# Exploring a minibinder for a glutaredoxin-like domain

The target is a glutaredoxin-like domain from Cellulomonadaceae.

Target sequence: MTENAARVVLYGRDGCHLCEVARDVVADVCARTDTRWVETDVDTDPALADEHGEFVPVVTVDGVRRAVYTVDPVRLEKALRRGQPGGTDDRRGVTQ

Starting binder: SNLLLFYLLKITTLKGKVIEVDVLVAESELHEKMEKIVRVVLREHGISPKDVKSIDVIRLDKNYEPVPFEYNP

Computed backbone of the complex, before any changes:
Amino acid sequence: MTENAARVVLYGRDGCHLCEVARDVVADVCARTDTRWVETDVDTDPALADEHGEFVPVVTVDGVRRAVYTVDPVRLEKALRRGQPGGTDDRRGVTQ
Amino acid sequence: SNLLLFYLLKITTLKGKVIEVDVLVAESELHEKMEKIVRVVLREHGISPKDVKSIDVIRLDKNYEPVPFEYNP
């Protein structure tokens, strides 16, 4: 079930200024890469609070933690294009 | 001072896998918080500490560009 799954998850919390900053970055980068994303409030689930709560905001890409407390838009975009068929790619069939 | 500073955590495995995580943390909490983040990241990737080649902590400026920094845990 991958067609409707969000590739990027922003784990955040209400009243979190760093989460607001990270959200702006995630929203912009995901829009530019045609990537689905969701935001999840860690306080809605004790397991999420245990896993991510001391590190919010956390950004994951395909379930992999890529950013804690901040997110670099350049590195996020690079990560997203690696997982796309025909993403950023200068290959012309020269190498593997 | 307790300025929040940008860092790149770079974990390289013996098989050549490279994991990079953006981190913002107060200078005074760098060692403690980075140690916890490394532990969580290794667990998430199923990587045993014995399979780690190197762990590098790189200080970044506000544009996420590396600046001179010596990490002494």
């Amino acid at each position: 079930m991958t067609e409707n799954a969000a590739r990027v998850v922003l784990y955040g919390r209400d009243g979190c200024h760093l989460c607001e900053v990270a959200r702006d970055v995630v929203a912009d980068v995901c829009a530019r890469t045609d990537t689905r994303w969701v935001e999840t409030d860690v306080d809605t689930d004790p397991a999420l609070a245990d896993e991510h709560g001391e590190f919010v905001p956390v950004v994951t890409v395909d379930g992999v933690r890529r950013a804690v407390y901040t997110v670099d838009p350049v590195r996020l975009e690079k990560a997203l294009r690696r997982g796309q068929p025909g993403g950023t790619d200068d290959r012309r069939g020269v190498t593997q | 001072s307790n300025l929040l500073l940008f860092y790149l955590l770079k974990i390289t495995t013996l098989k050549g896998k490279v994991i990079e995580v953006d981190v913002l943390v107060a200078e005074s909490e760098l060692h403690e918080k980075m140690e916890k983040i490394v532990r969580v990241v290794l667990r998430e990737h199923g990587i045993s500490p014995k399979d780690v080649k190197s762990i590098d902590v790189i200080r970044l400026d506000k544009n996420y560009e590396p600046v001179p920094f010596e990490y002494n845990p």

All structures and binding outcomes here are predictions from a modeled interface, not measurements.

## Variant 1

The starting binder is the first template, the design to beat. Its E20 grazes target R66 and R75, while D22 and L24 form backbone hydrogen bonds to a target strand. D22 also makes a salt bridge with target R75, and L24 rests against target L18, Y69 and T70. After E20->D + D22->N + L24->S, how well does this binder bind?

Prediction: Probably less well than before. No reliable complex emerges. Losing either the salt bridge or the leucine's packing could contribute.

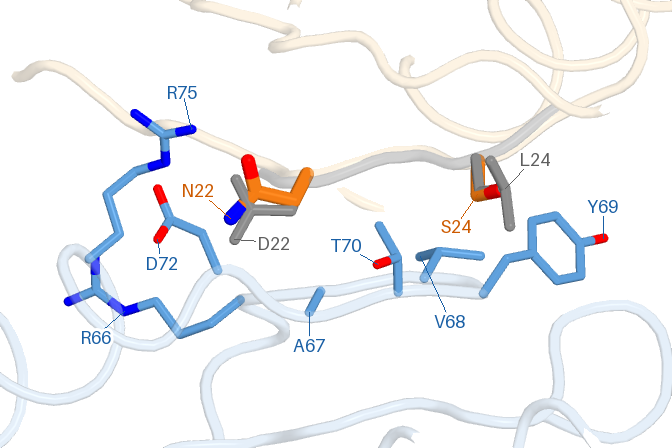
D22->N + L24->S overlaid on the template's pose near target V68, Y69 and R75, with old side chains gray, new ones orange and target residues blue. These views use one predicted model apiece and draw its polar contacts as dashes; the text counts only contacts that most of the models share.

## Variant 2

Binder E20 and D22 lie by target R66 and R75, and E44, on helix 1, pairs with target R65. What does E20->P + D22->A + E44->Y do to binding?

Prediction: It weakens modeled binding. The binder's placement becomes uncertain, perhaps because salt bridges disappear and proline distorts strand 2.

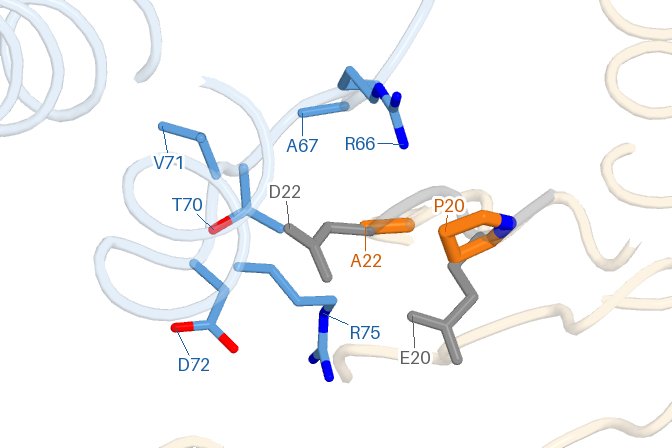
D22->A + E20->P overlaid on the template's pose near target R66, D72 and R75.

## Variant 3

Binder loop residues L4 and A26 have no lasting target contact, while H45, on the helix, leans on target V64. Is L4->P + A26->P + H45->N harmful or helpful to the complex?

Prediction: Helpful, and this variant becomes the template. N45 only brushes target V64 and neither proline engages the target, so contacts do not explain the gain. The prolines may stiffen their loops.

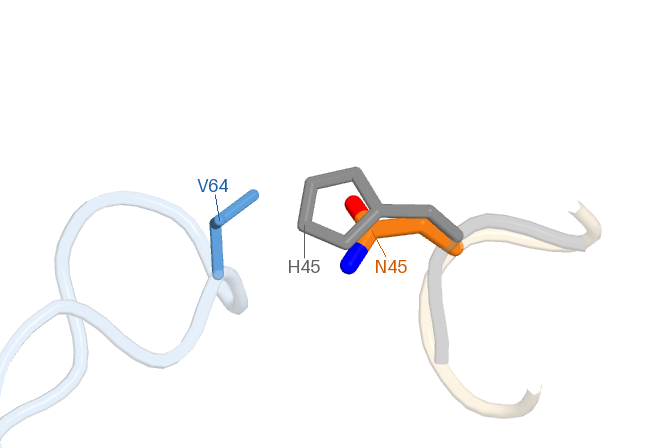
H45->N beside target V64.

## Variant 4

Binder F6, on strand 1, touches target T70. I19 skims target R65, the salt-bridge partner of binder E44. After F6->Q + I19->T + E44->Q, how well does this binder bind?

Prediction: Probably far less well. No dependable arrangement is found. Neutralizing E44 may cost attraction, and the more polar strand residues may loosen the fold.

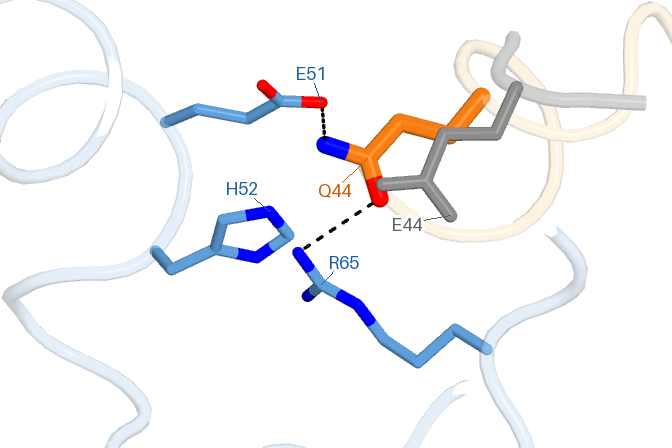
E44->Q near target E51, H52 and R65.

## Variant 5

Binder E35 makes no persistent contact, and N45 grazes target V64. Binder Y64, in a loop, hydrogen-bonds to target T70 and the V71 backbone and lies against V71, D72 and P73. What does E35->N + N45->H + Y64->N do to binding?

Prediction: It is expected to weaken binding. H45 settles back on target V64, N64 hydrogen-bonds to target D72 and R75, and binder K33 reaches target Y69. Binder D22 loses its packing against target T70 and D72. Lost packing may outweigh the gains, or N35 may destabilize the helix.

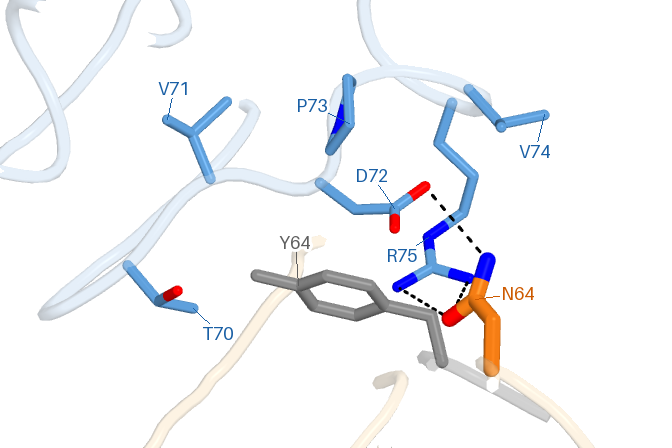
Y64->N near target T70, D72 and R75.

## Variant 6

Binder D22 pairs its backbone with target R66 and V68, hydrogen-bonds to the backbone of target D72 despite their like charges, and forms a salt bridge with target R75. Is D22->N harmful or helpful to the complex?

Prediction: Very harmful. The binder no longer docks convincingly. Asparagine is nearly the same size as aspartate but neutral, so this lone substitution suggests that the negative charge matters.

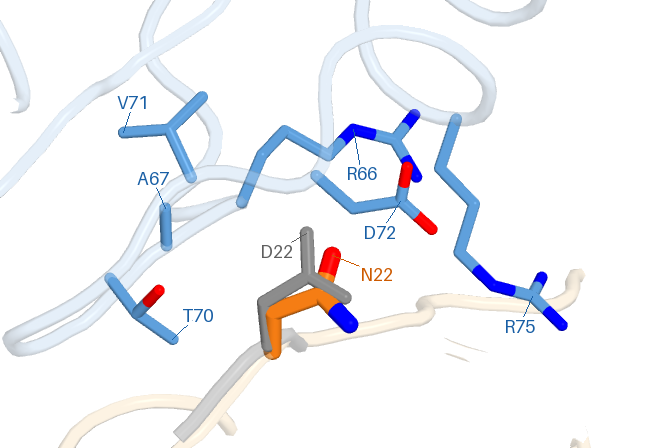
D22->N near target R66, D72 and R75.

## Variant 7

Binder L24 touches target L18, Y69 and T70, binder Y64 covers the target loop from T70 to P73, and binder E70 has no stable contact. After L24->G + Y64->N + E70->T, how well does this binder bind?

Prediction: Probably far better, making this the new template. G24 keeps the backbone pairing with target V68 and adds a hydrogen bond from its backbone to target T70. N64 hydrogen-bonds to target D72 and rests on R75. Binder K33 and I37 now meet target Y69, binder V21 shifts from target R66 and A67 to R65, and binder L8 eases off target R75.

Removing the leucine side chain may let the binder settle closer to the target loop, although no substitution is tested alone here.

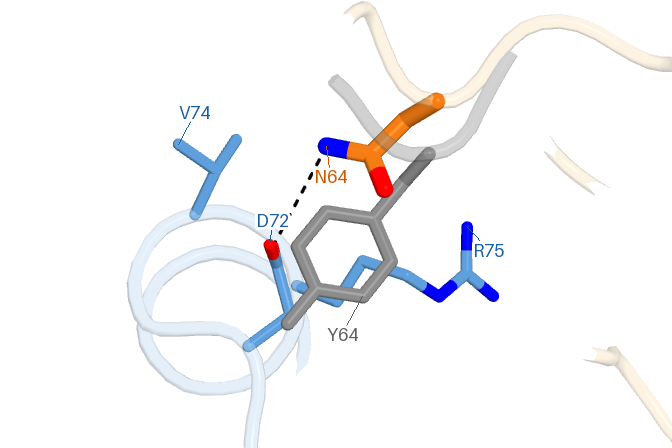
Y64->N near target D72, V74 and R75, with the earlier binder overlaid on the variant's pose.

## Variant 8

Binder F6 touches target T70 and D72, binder D22 pairs with target R75, and G24 bonds to target V68 and T70. What does F6->Y + D22->A + G24->K do to binding?

Prediction: It greatly weakens computed binding. The complex is poorly defined, plausibly because alanine removes the salt bridge while lysine crowds the target loop.

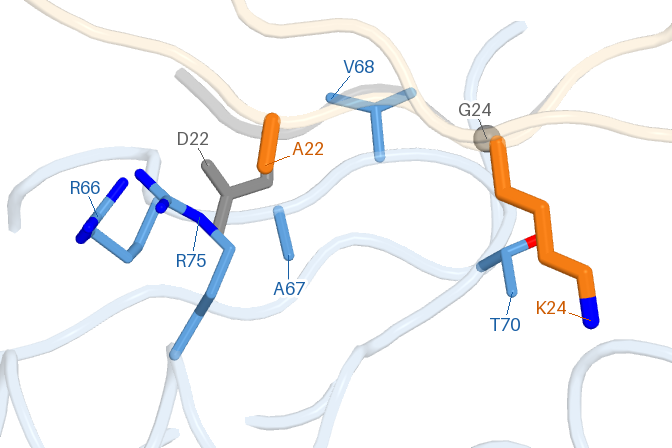
D22->A + G24->K overlaid on the template's pose near target V68, T70 and R75.

## Variant 9

Binder G24 bonds to target V68 and T70. On the helix, V40 touches target F55 and E44 pairs with target R65. Is G24->L + V40->M + E44->D harmful or helpful to the complex?

Prediction: Strongly harmful. No trustworthy placement appears. The larger residues may not fit, and the shorter acid may fail to reach target R65.

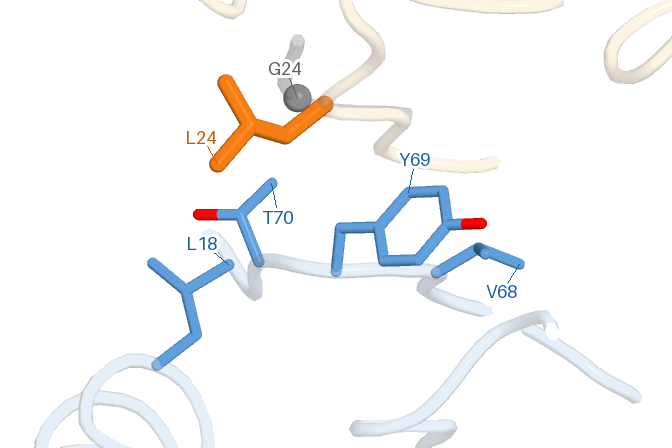
G24->L near target L18, V68, Y69 and T70.

## Variant 10

Binder E20 brushes target R65 and R66, while binder D22 and N64 both meet target R75. After E20->L + D22->G + N64->L, how well does this binder bind?

Prediction: Probably much less well. Its position on the target is unresolved. Glycine cannot keep the salt bridge, nor leucine a side-chain hydrogen bond to target D72, which may explain the drop.

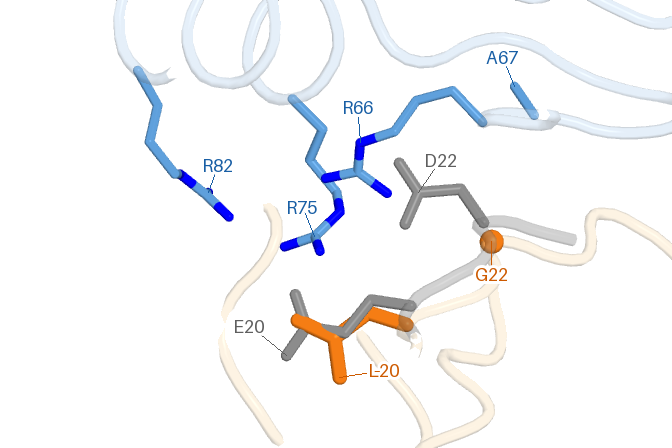
D22->G + E20->L overlaid on the template's pose near target R66, R75 and R82.

## Variant 11

Binder F6 contacts target T70 and D72. On strand 2, V21 rests on target R65 and V23 skims target V68 and Y69. What does F6->N + V21->E + V23->Q do to binding?

Prediction: Modeled binding falls sharply. No clear docking results. Valine favors strands, so replacing both may unsettle the edge that pairs with the target.

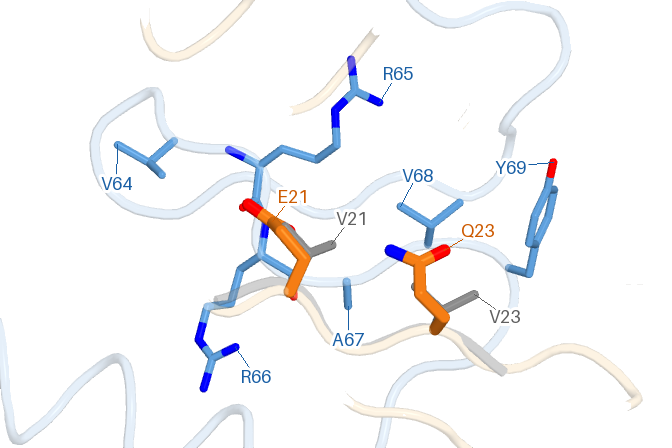
V21->E + V23->Q overlaid on the template's pose along target V64 to Y69.

## Variant 12

Binder G24 bonds to target V68 and T70, P26 has no regular contact, and binder I37 nestles against target F55, V68 and Y69. Is G24->L + P26->A + I37->T harmful or helpful to the complex?

Prediction: Very harmful. The bound arrangement is uncertain. Leucine may crowd the strand, while the smaller, polar threonine probably covers the hydrophobic patch poorly.

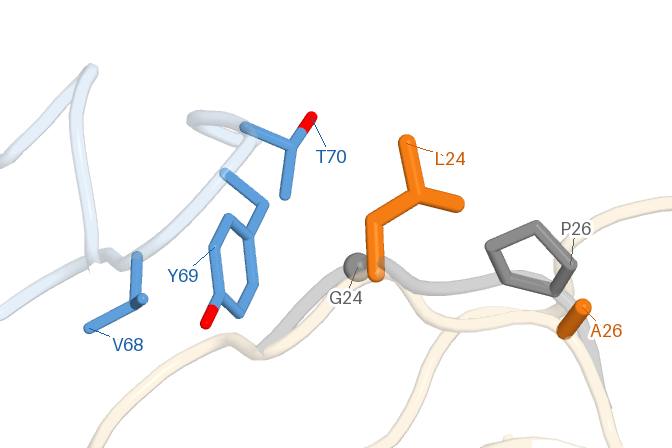
G24->L + P26->A near target V68, Y69 and T70.

## Variant 13

Binder V25, V40 and L60 touch target Y69, F55 and R75, respectively. After V25->F + V40->A + L60->V, how well does this binder bind?

Prediction: Probably far less well. No convincing complex forms. All the replacements are hydrophobic, which suggests that size and shape matter at one or more of these sites.

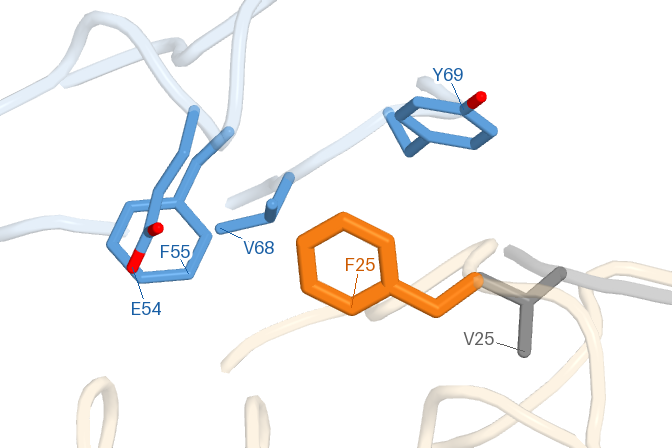
V25->F near target E54, F55, V68 and Y69.

## Variant 14

Binder F6 lays its aromatic ring against target T70 and D72. What does F6->L do to binding?

Prediction: It strengthens modeled binding, and this variant becomes the template. L6 keeps the contact with target D72 but not T70. No added contact explains the gain; a smaller hydrophobic side chain may simply fit more comfortably.

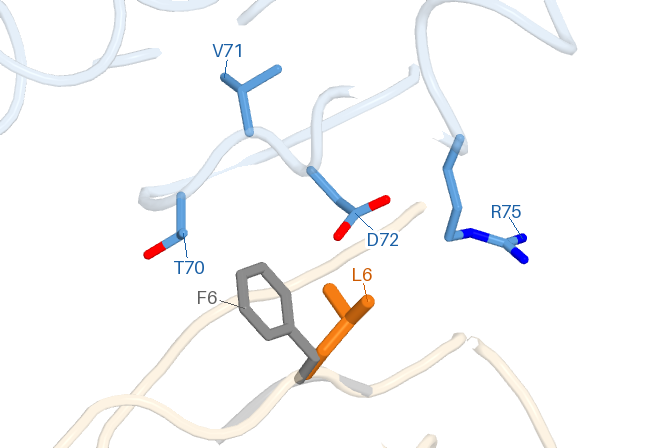
F6->L near target T70, D72 and R75.

## Variant 15

Binder L8 grazes target R75, and E20 grazes target R65 and R66. Binder E44 pairs with target R65, close to target E51. Is L8->A + E20->Y + E44->R harmful or helpful to the complex?

Prediction: Strongly harmful. The binder cannot be placed reliably. Repulsion between R44 and target R65 may outweigh any attraction to E51, though the other substitutions could contribute.

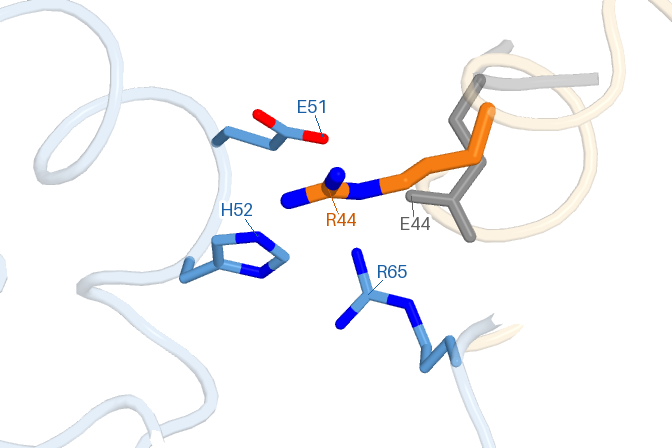
E44->R overlaid on the template's pose near target E51, H52 and R65.

## Variant 16

Binder T13 and R39 lack lasting target contacts, while G24 bonds to target V68 and T70. After T13->S + G24->L + R39->K, how well does this binder bind?

Prediction: Probably much less well. L24 still pairs with target V68 but presses against T70 instead of hydrogen-bonding to it, and binder L6 loses target D72. The other substitutions are conservative and gain no contacts, so bulk at position 24 is the likeliest cause, consistent with variants 8, 9 and 12.

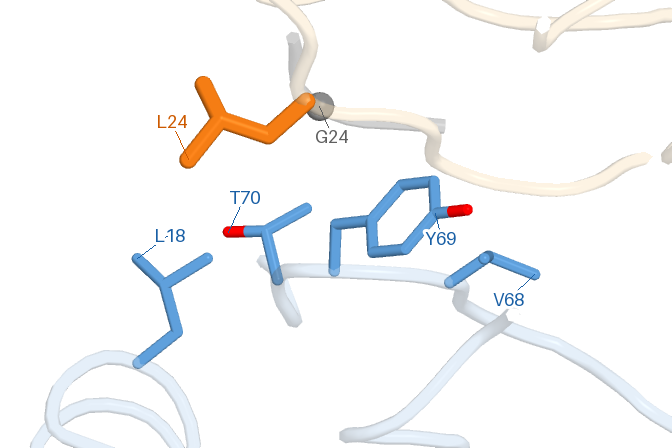
G24->L beside target L18, V68, Y69 and T70.

## Variant 17

Binder K33, on the helix, lies against target Y69. What does K33->D do to binding?

Prediction: It is expected to weaken binding greatly. D33 still touches target Y69, so the contacts alone give no explanation. A short acid may suit the aromatic ring less well than lysine's long, positively charged side chain.

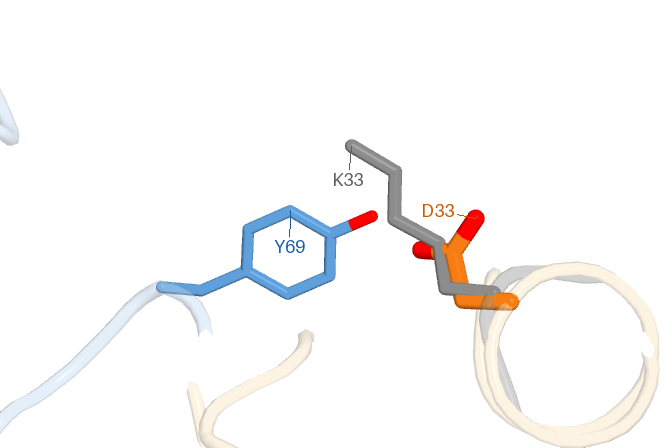
K33->D beside target Y69.

## What this target wants from a binder

The best design is variant 14, carrying L4->P + F6->L + L24->G + A26->P + H45->N + Y64->N + E70->T. It has a confidently modeled interface and is predicted to bind far better than the start.

Final binder: SNLPLLYLLKITTLKGKVIEVDVGVPESELHEKMEKIVRVVLRENGISPKDVKSIDVIRLDKNNEPVPFTYNP

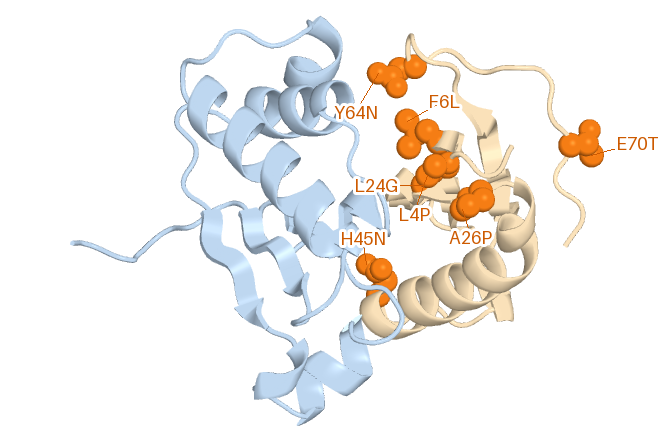
The final complex, with the target pale blue, the binder pale orange and side chains that differ from the start as orange spheres.

The predictions favor a binder strand that pairs its backbone with target R66 and V68. On that strand, they favor aspartate at position 22 for the salt bridge to target R75, and glycine at 24, which seems to leave room for a hydrogen bond to target T70.

On the helix, the favored design keeps hydrophobic I37 and V40 against target F55, with binder K33, I37 and the strand's V25 around target Y69. Binder K36 and E44 supply opposite charges for target E54 and R65. Near target D72 and R75 sit binder L6, L60 and N64, with leucine preferred to phenylalanine at position 6. Only positions 6, 22 and 33 are tested alone, so the other preferences are less certain.

The predictions argue against removing the charge at binder position 22, adding bulk at 24 or placing aspartate at 33. More tentatively, they discourage replacing E44 or changing the size or polarity of the residues that cover target F55 and Y69.